# A nanobody against a Roseateles response regulator

The surface covered by this nanobody lay across two helices and their connecting loop, in a response regulator transcription factor from an unclassified Roseateles. It offered a nonpolar patch of alanines and leucines, bordered by acidic side chains and a histidine, with a proline-rich stretch nearby.

Target sequence: MTHGASPFTAREGDILDAIAHGLSCREIGAALGISESTVRKHRSNMLAKVGAHNAAGLVVVARLRGWLRQPQGPPGRSSALRA

Starting nanobody: QVQLVESGGGLVQPGGSLRLSCAASGIDISIAFGGWYRQAPGKQRELVARSNPEGGTNYADSVKGRFTISRDNDKSTVYLQMNSLKPEDTAVYYCNILKYDPSRGQWIDSWGQGTQVTVSS

Residues are numbered sequentially along each chain, not by an antibody convention. All structures and binding changes came from a computer model's assessment of each variant's interface, and none was measured. Each candidate was made from the parent sequence, the best design up to that point, and all substitutions were in the binder.

## Serine in place of Asn52

In CDR2, Asn52 lay against target Glu27 and hydrogen-bonded to it. With serine there, predicted binding held steady, and the parent sequence was kept. The pose shifted and Ser52 found no lasting contact, which suggested that the hydrogen bond was dispensable.

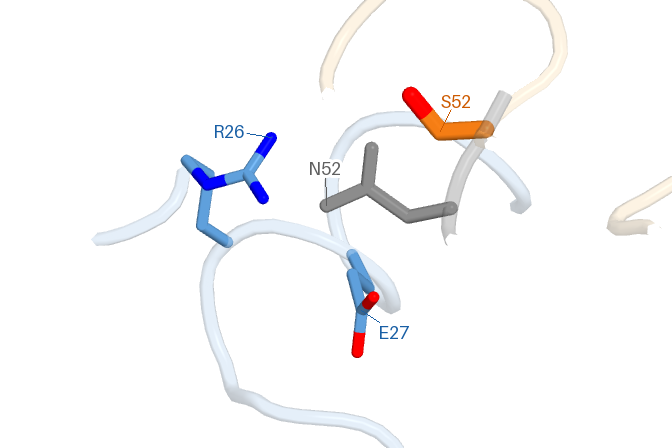
Serine (orange) in place of Asn52 (gray), with target Arg26 and Glu27 (blue). Here and below, any dashes link polar atoms that lie close in one sampled model; the text goes by what most predictions agree on, which may be fewer bonds.

## Threonine in place of Ile31, arginine in place of Gln106

Neither Ile31 in CDR1 nor Gln106 in CDR3 had a stable contact with the target. The predicted effect of replacing both was an improvement, and this candidate became the parent sequence. The binder shifted, with Thr31 still out of contact and Arg106 only grazing target Gln70. These contacts did not explain the gain, and neither substitution could be credited alone.

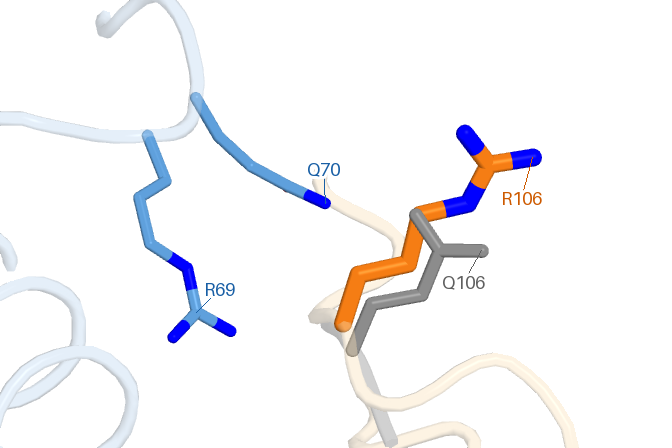
Arginine in place of Gln106, with target Arg69 and Gln70.

## Serine in place of Asn52, alongside Thr31 and Arg106

Asn52 now only brushed target Arg26 and Glu27. With serine, the modelled association seemed to hold, and the parent sequence stayed. Ser52 made no persistent contact, but there had apparently been little to lose.

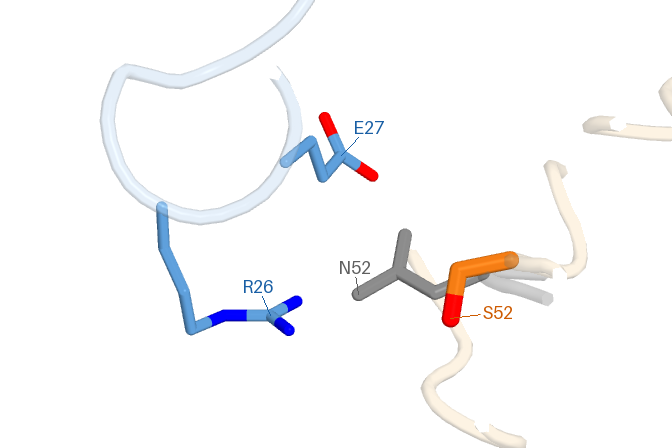
Serine in place of Asn52, with target Arg26 and Glu27.

## Glycine in place of Tyr100

Tyr100 in CDR3 rested against target Asp14 and Leu32 and hydrogen-bonded to the aspartate. For the glycine candidate, the computed result was a loss of binding, and it was set aside.

Gly100 merely skimmed target Ala31 and Leu32. In the shifted pose, binder Tyr37 gained a hydrogen bond to target His21, while binder Trp107 reached target Ile28 and Leu32 but left Asp17 and Gln70. These adjustments probably could not replace a ring that covered nonpolar surface while presenting a hydroxyl to an acid.

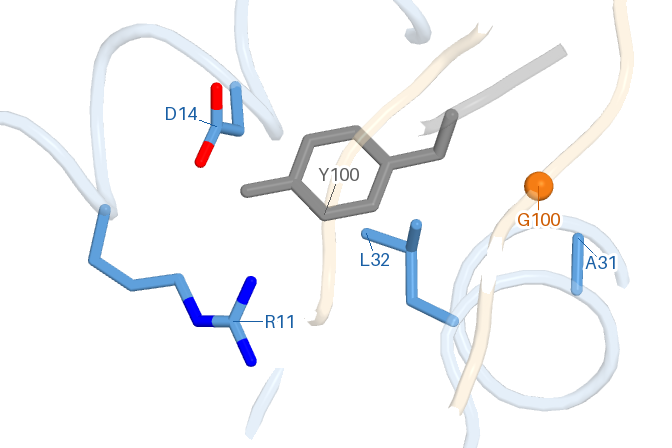
Glycine in place of Tyr100, with target Arg11, Asp14, Ala31 and Leu32.

## Alanine in place of both Arg50 and Gly105

Arg50 in CDR2 lay along target Leu23 and formed a salt bridge with Glu27, while Gly105 in CDR3 lightly touched target Asp14 and Arg69. When both alanines were introduced, the predicted complex was far weaker, and they were dropped. No reliable pose emerged. Loss of the salt bridge or of glycine's backbone freedom could have been responsible.

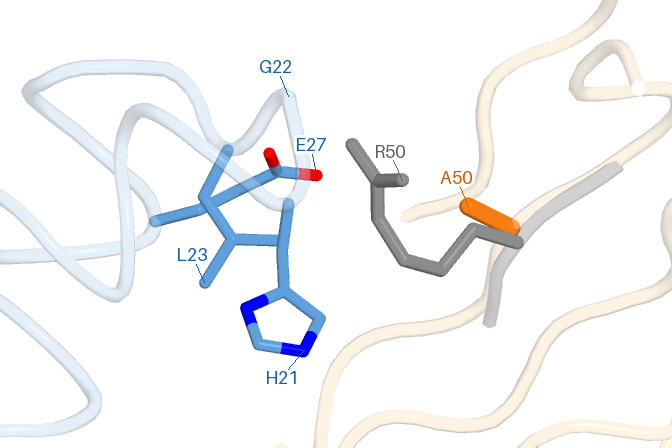
Alanine in place of Arg50, laid onto the earlier pose, with target His21, Gly22, Leu23 and Glu27.

## Valine in place of Trp107

Trp107 in CDR3 spread over target Asp17, Ala18, Leu23 and Ala31. It also hydrogen-bonded to the backbone of target Asp14 and, through its own backbone, to target Gln70. With valine, predicted binding deteriorated sharply, and the parent sequence was retained. The binder could not be placed with confidence. A small branched side chain presumably supplied neither the indole's broad face nor its hydrogen-bond donor.

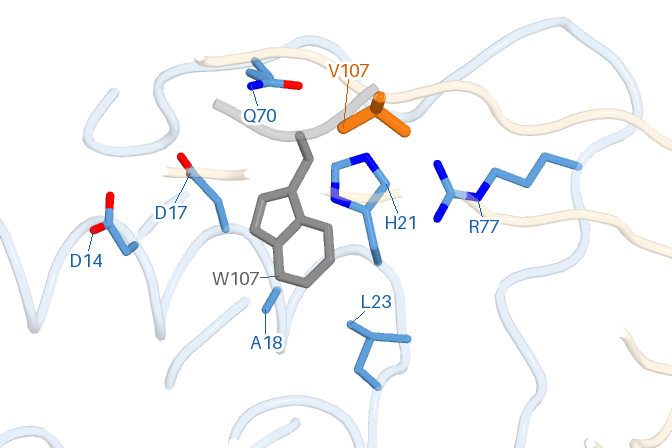
Valine in place of Trp107, with target residues including Asp14, Asp17, Ala18 and Leu23.

## Serine in place of Arg50

This substitution changed only the arginine that touched target Leu23 and paired with Glu27. Its effect on computed binding was a reduction, so it was not kept. Ser50 had no steady partner, the pose moved, and binder Trp107 lost its backbone bond to target Gln70. Serine likely lacked both the reach to cover the leucine and the charge to complement the glutamate.

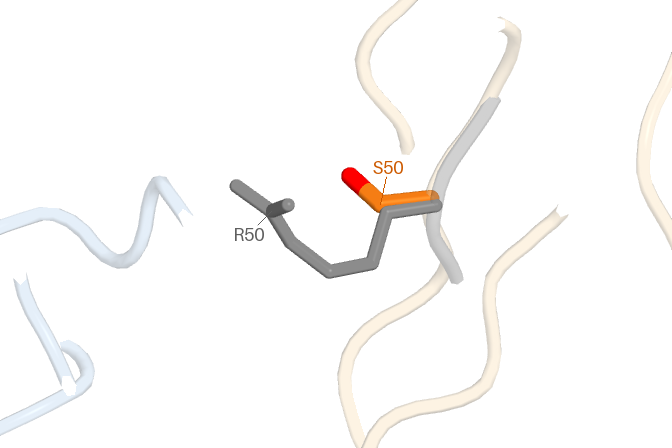
Serine in place of Arg50, with the old binder laid onto the new pose and no target residue near enough to draw.

## Proline in place of Phe33, phenylalanine in place of Trp107, glutamate in place of Asp109

Phe33 in CDR1 covered target Leu23, Glu27 and Ala31, sharing the nonpolar patch with binder Trp107. Asp109 in CDR3 hydrogen-bonded to target His21. With all three replaced, the modelled association seemed to deteriorate greatly, and the candidate was discarded. Its pose was too uncertain to show which substitution did the harm.

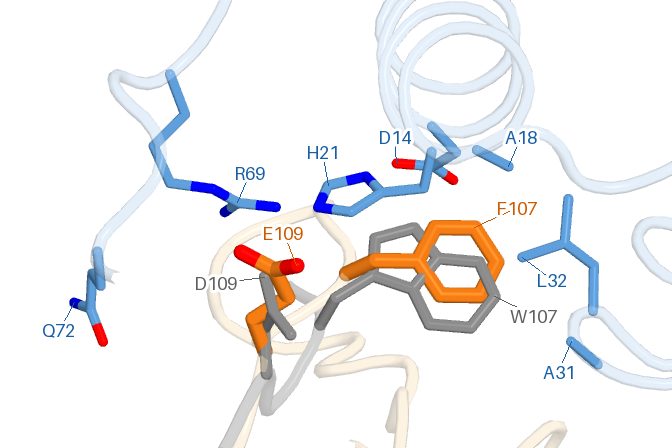
Phenylalanine in place of Trp107 and glutamate in place of Asp109, with target residues including Asp14, Ala18 and His21.

## Leucine in place of Tyr100, asparagine in place of Asp109

Tyr100 and Asp109 hydrogen-bonded to target Asp14 and His21, respectively. Binding was computed for the double substitution, and the result was a large loss relative to the parent sequence, which stood. No dependable pose was found. Leucine has no hydroxyl and asparagine no charge, and either absence may have mattered.

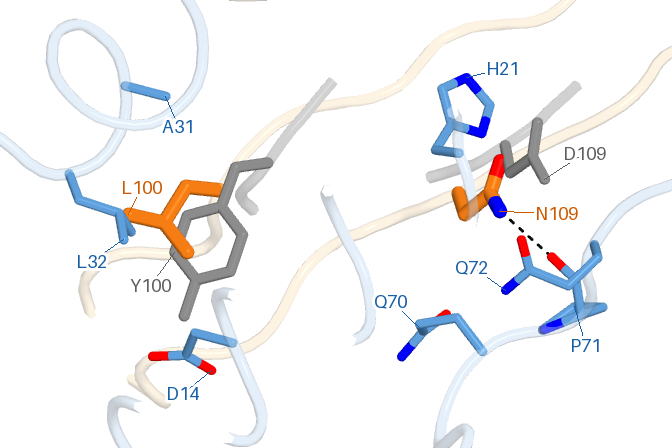
Leucine in place of Tyr100 and asparagine in place of Asp109, with target residues including Asp14, His21 and Leu32.

## Histidine in place of both Tyr100 and Trp107

Both original aromatic residues hydrogen-bonded to target Asp14 and covered neighbouring nonpolar side chains. When the histidines were introduced, the predicted complex was much weaker, and they were not retained. The binder had no trustworthy placement, perhaps because smaller, more polar rings suited this patch poorly.

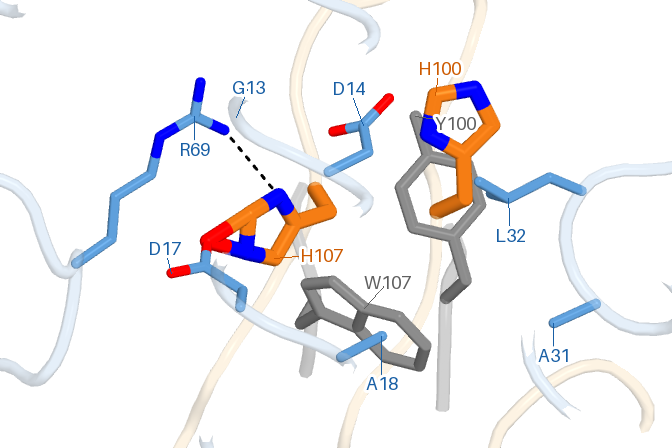
Histidine in place of Tyr100 and Trp107, with target residues including Asp14, Ala18, Ala31 and Leu32.

## Phenylalanine in place of Arg50, aspartate in place of Gly105, tyrosine in place of Trp107

In the parent sequence, Arg50 paired with target Glu27, Gly105 grazed target Asp14 and Arg69, and Trp107 covered the nonpolar patch. With these substitutions, predicted binding deteriorated, and none was carried forward.

The binder adopted a different pose. Its Asp105 formed salt bridges with target Arg40 and Arg43 but sat near the like charge of Glu36. Its Tyr107 lay against target Ile19, Ala20, Gly22, Ala56 and Val59, and its Phe50 scarcely reached target Arg63. The new arrangement apparently did not make up for the one abandoned.

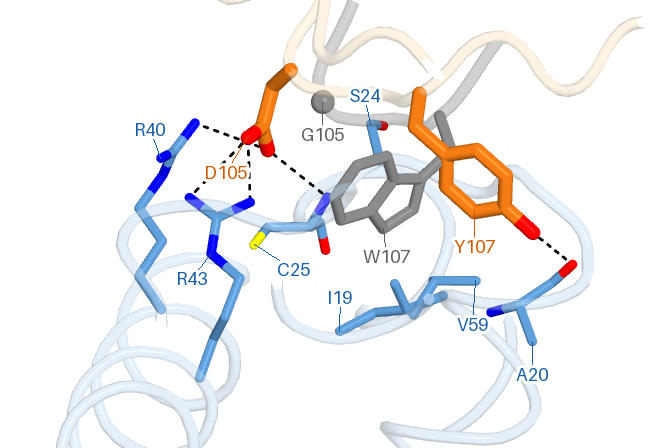
Tyrosine in place of Trp107 and aspartate in place of Gly105, the old binder laid onto the new pose, with target residues including Ile19, Ala20, Arg40 and Arg43.

## Isoleucine in place of Phe33, leucine in place of both Arg106 and Ile108

Phe33 rested on target Leu23, Glu27 and Ala31. In CDR3, Arg106 brushed target Gln70 and Ile108 had no regular partner. The predicted effect of the three substitutions was an improvement, giving a new parent sequence.

Ile33 kept the same partners, Leu106 grazed target Arg69 and Gln70, and Leu108 remained out of contact. As the pose shifted, binder Asn52 and Pro53 met target Ala30, and the backbone of binder Thr57 bonded to target Arg26. Binder Tyr94 and Trp107 lost contact with target Pro74 and Asp17, respectively. Closer engagement of CDR2 may have supplied the gain, although no single substitution was isolated.

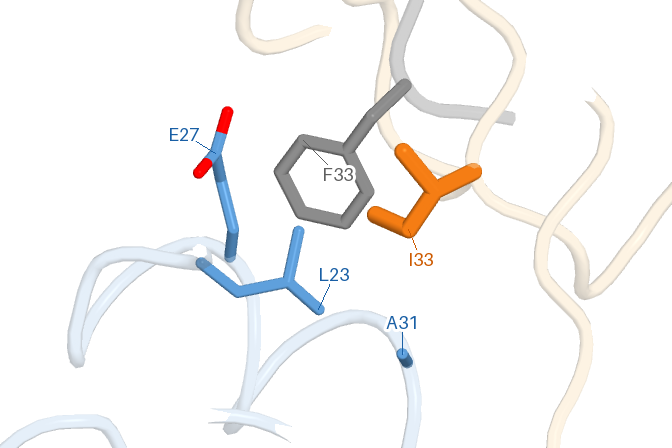
Isoleucine in place of Phe33, with target Leu23, Glu27 and Ala31.

## Phenylalanine in place of Trp107

Trp107 now covered target Ala18, Ala31 and Leu32 and still bonded to Gln70 and the Asp14 backbone. For the phenylalanine candidate, the computed result was a loss of binding, so tryptophan stayed. Phe107 touched target Asp17 and Ala18 and kept the Gln70 bond, but lost the other contacts. Aromatic character alone seemed insufficient without the indole's breadth and NH group.

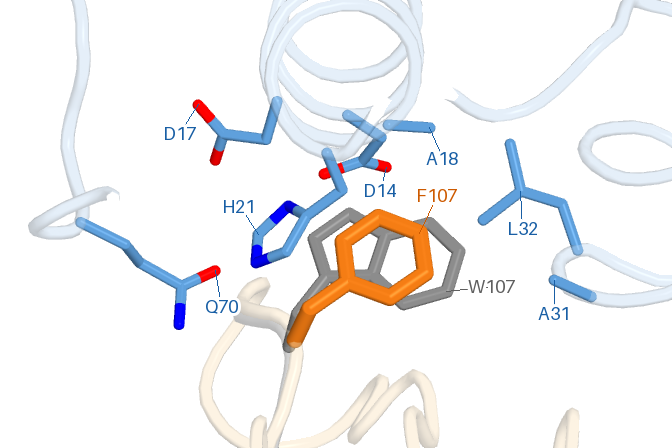
Phenylalanine in place of Trp107, with target residues including Asp14, Asp17, Ala18 and Leu32.

## Valine in place of Ile33, isoleucine in place of Tyr100, tyrosine in place of Leu106

Ile33 contacted target Leu23, Glu27 and Ala31. In CDR3, Tyr100 engaged target Asp14 and Leu32, and Leu106 skimmed target Arg69 and Gln70. When all three were replaced, the predicted complex was far weaker, and the candidate was dropped. No convincing pose remained. Loss of the Tyr100 hydroxyl was a plausible cause, but it could not be separated from the other changes.

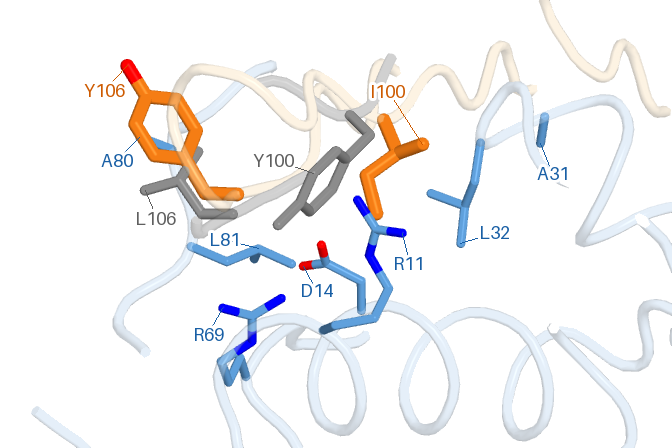
Isoleucine in place of Tyr100 and tyrosine in place of Leu106, with target residues including Asp14, Leu32 and Arg69.

## Tyrosine in place of Leu106

Leu106 made only glancing contact with target Arg69 and Gln70. With tyrosine as the sole change, modelled binding deteriorated, and leucine was retained. Tyr106 settled against target Gln70 and the pose moved. The added contact did not explain the loss, though the bulkier ring may have displaced the loop.

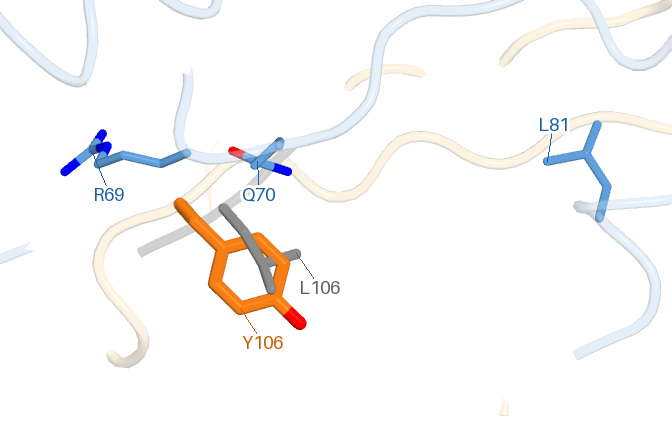
Tyrosine in place of Leu106, with target Arg69, Gln70 and Leu81.

## Lysine in place of Arg50, glutamate in place of Gly105, glycine in place of Ser110

Arg50 bonded to the target Gly22 backbone, lay on Leu23 and paired with Glu27. In CDR3, the Gly105 backbone bonded to target Arg69, while Ser110 had no stable contact. The effect on predicted binding was a large reduction, and the parent sequence stood.

Lys50 preserved the hydrogen bond and salt bridge but left target Leu23, and binder Glu105 only grazed target Asp14 and Arg69. The shifted pose also cost binder Thr57 its bond to target Arg26. Lost packing, an acid near target Asp14 or altered loop flexibility could each have contributed.

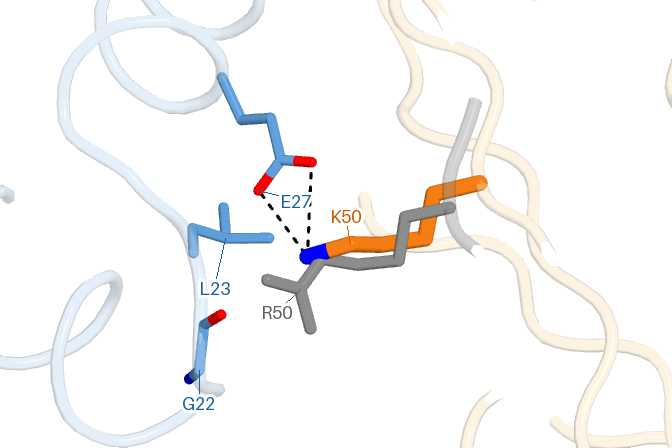
Lysine in place of Arg50, with target Gly22, Leu23 and Glu27.

## Tryptophan in place of Tyr100

Tyr100 lay against target Asp14 and Leu32, hydrogen-bonded to the former. With tryptophan, the computed association seemed to deteriorate severely, and tyrosine was kept. Trp100 touched both residues but lacked the hydrogen bond. The pose shifted, parting binder Ile33 from target Glu27 and Ala31, and binder Asn52 from target Ala30. The site probably depended on tyrosine's particular size and hydroxyl position.

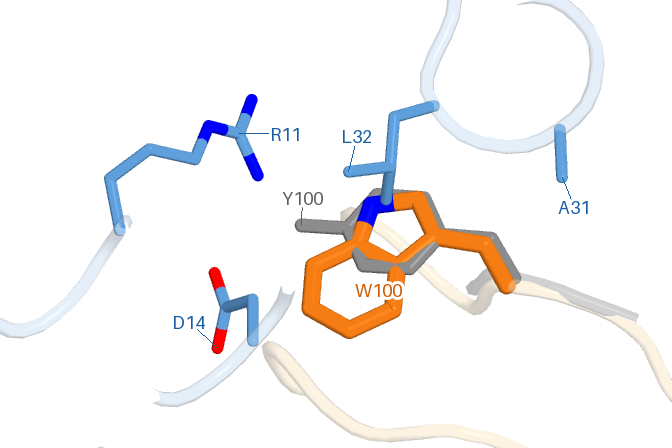
Tryptophan in place of Tyr100, the old binder laid onto the new pose, with target Arg11, Asp14, Ala31 and Leu32.

## Serine in place of Asn52, alongside Ile33, Leu106 and Leu108

In this parent sequence, Asn52 rested against target Ala30. Binding was computed for the serine candidate, and the result was a gain, so it became the parent sequence. Ser52 lightly touched target Arg26, Glu27 and Ala30, and binder Glu54 left Ala30 as the pose adjusted. The contacts offered no clear explanation. A smaller residue, neutral twice before, may have fitted better once CDR2 lay against the helix.

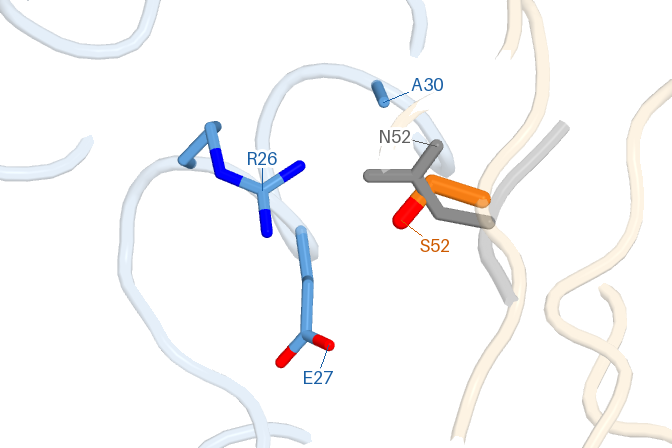
Serine in place of Asn52, with target Arg26, Glu27 and Ala30.

## Phenylalanine in place of Leu98

Leu98 in CDR3 sat against target His21 and Leu23. When phenylalanine was introduced, the predicted complex was tighter, and the substitution was kept. Phe98 retained both partners and also reached target Ala18. Fuller coverage of the nonpolar patch apparently outweighed the loss of the hydrogen bond between binder Asp109 and target His21.

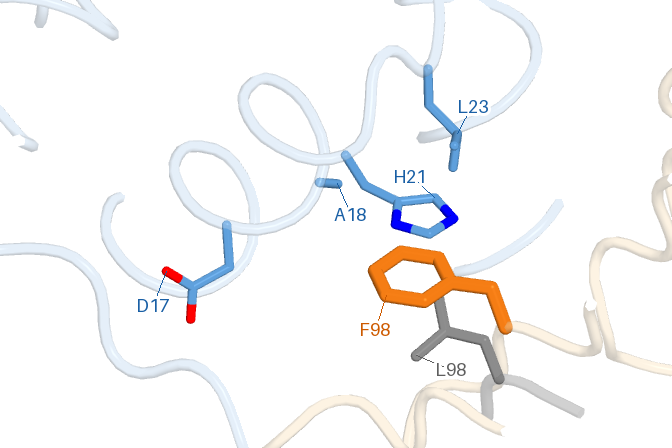
Phenylalanine in place of Leu98, with target Asp17, Ala18, His21 and Leu23.

## The resulting design and the target's preferences

The best design overall carried Thr31, Ile33, Ser52, Phe98, Leu106 and Leu108. Its interface was modelled with confidence, and its predicted binding was far better than that of the starting nanobody.

Final sequence: QVQLVESGGGLVQPGGSLRLSCAASGIDISTAIGGWYRQAPGKQRELVARSSPEGGTNYADSVKGRFTISRDNDKSTVYLQMNSLKPEDTAVYYCNIFKYDPSRGLWLDSWGQGTQVTVSS

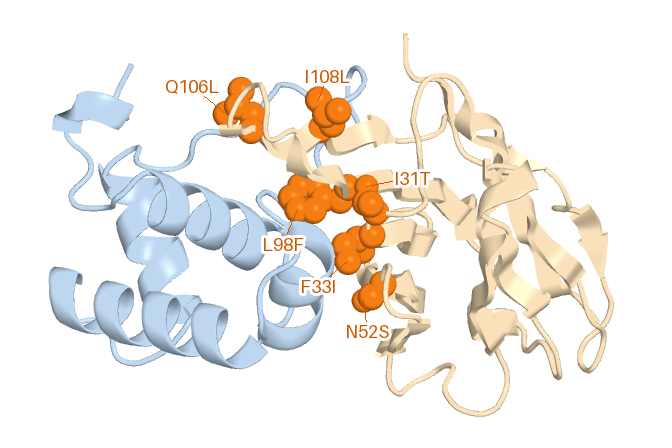
The final complex, with the target pale blue, the binder pale orange and the side chains that differ from the start as orange spheres.

The predictions favored a binder that covered target Ala18, Leu23, Ala31 and Leu32 while satisfying the polar groups around them. In CDR3, this meant tryptophan at 107 for broad packing and a bond to the target Asp14 backbone, tyrosine at 100 for a bond to the same aspartate, and phenylalanine at 98 over target Ala18, His21 and Leu23. Arginine at binder position 50 combined packing with a salt bridge to target Glu27, and a nonpolar residue at 33 completed the cover. Serine at 52 helped only in the later setting, with CDR2 against the helix.

The predictions disfavored smaller side chains at 107, either glycine or tryptophan at 100, a short neutral residue at 50, and tyrosine in place of Leu106. Every candidate that replaced binder Gly105 also fared worse, although always in company with other substitutions.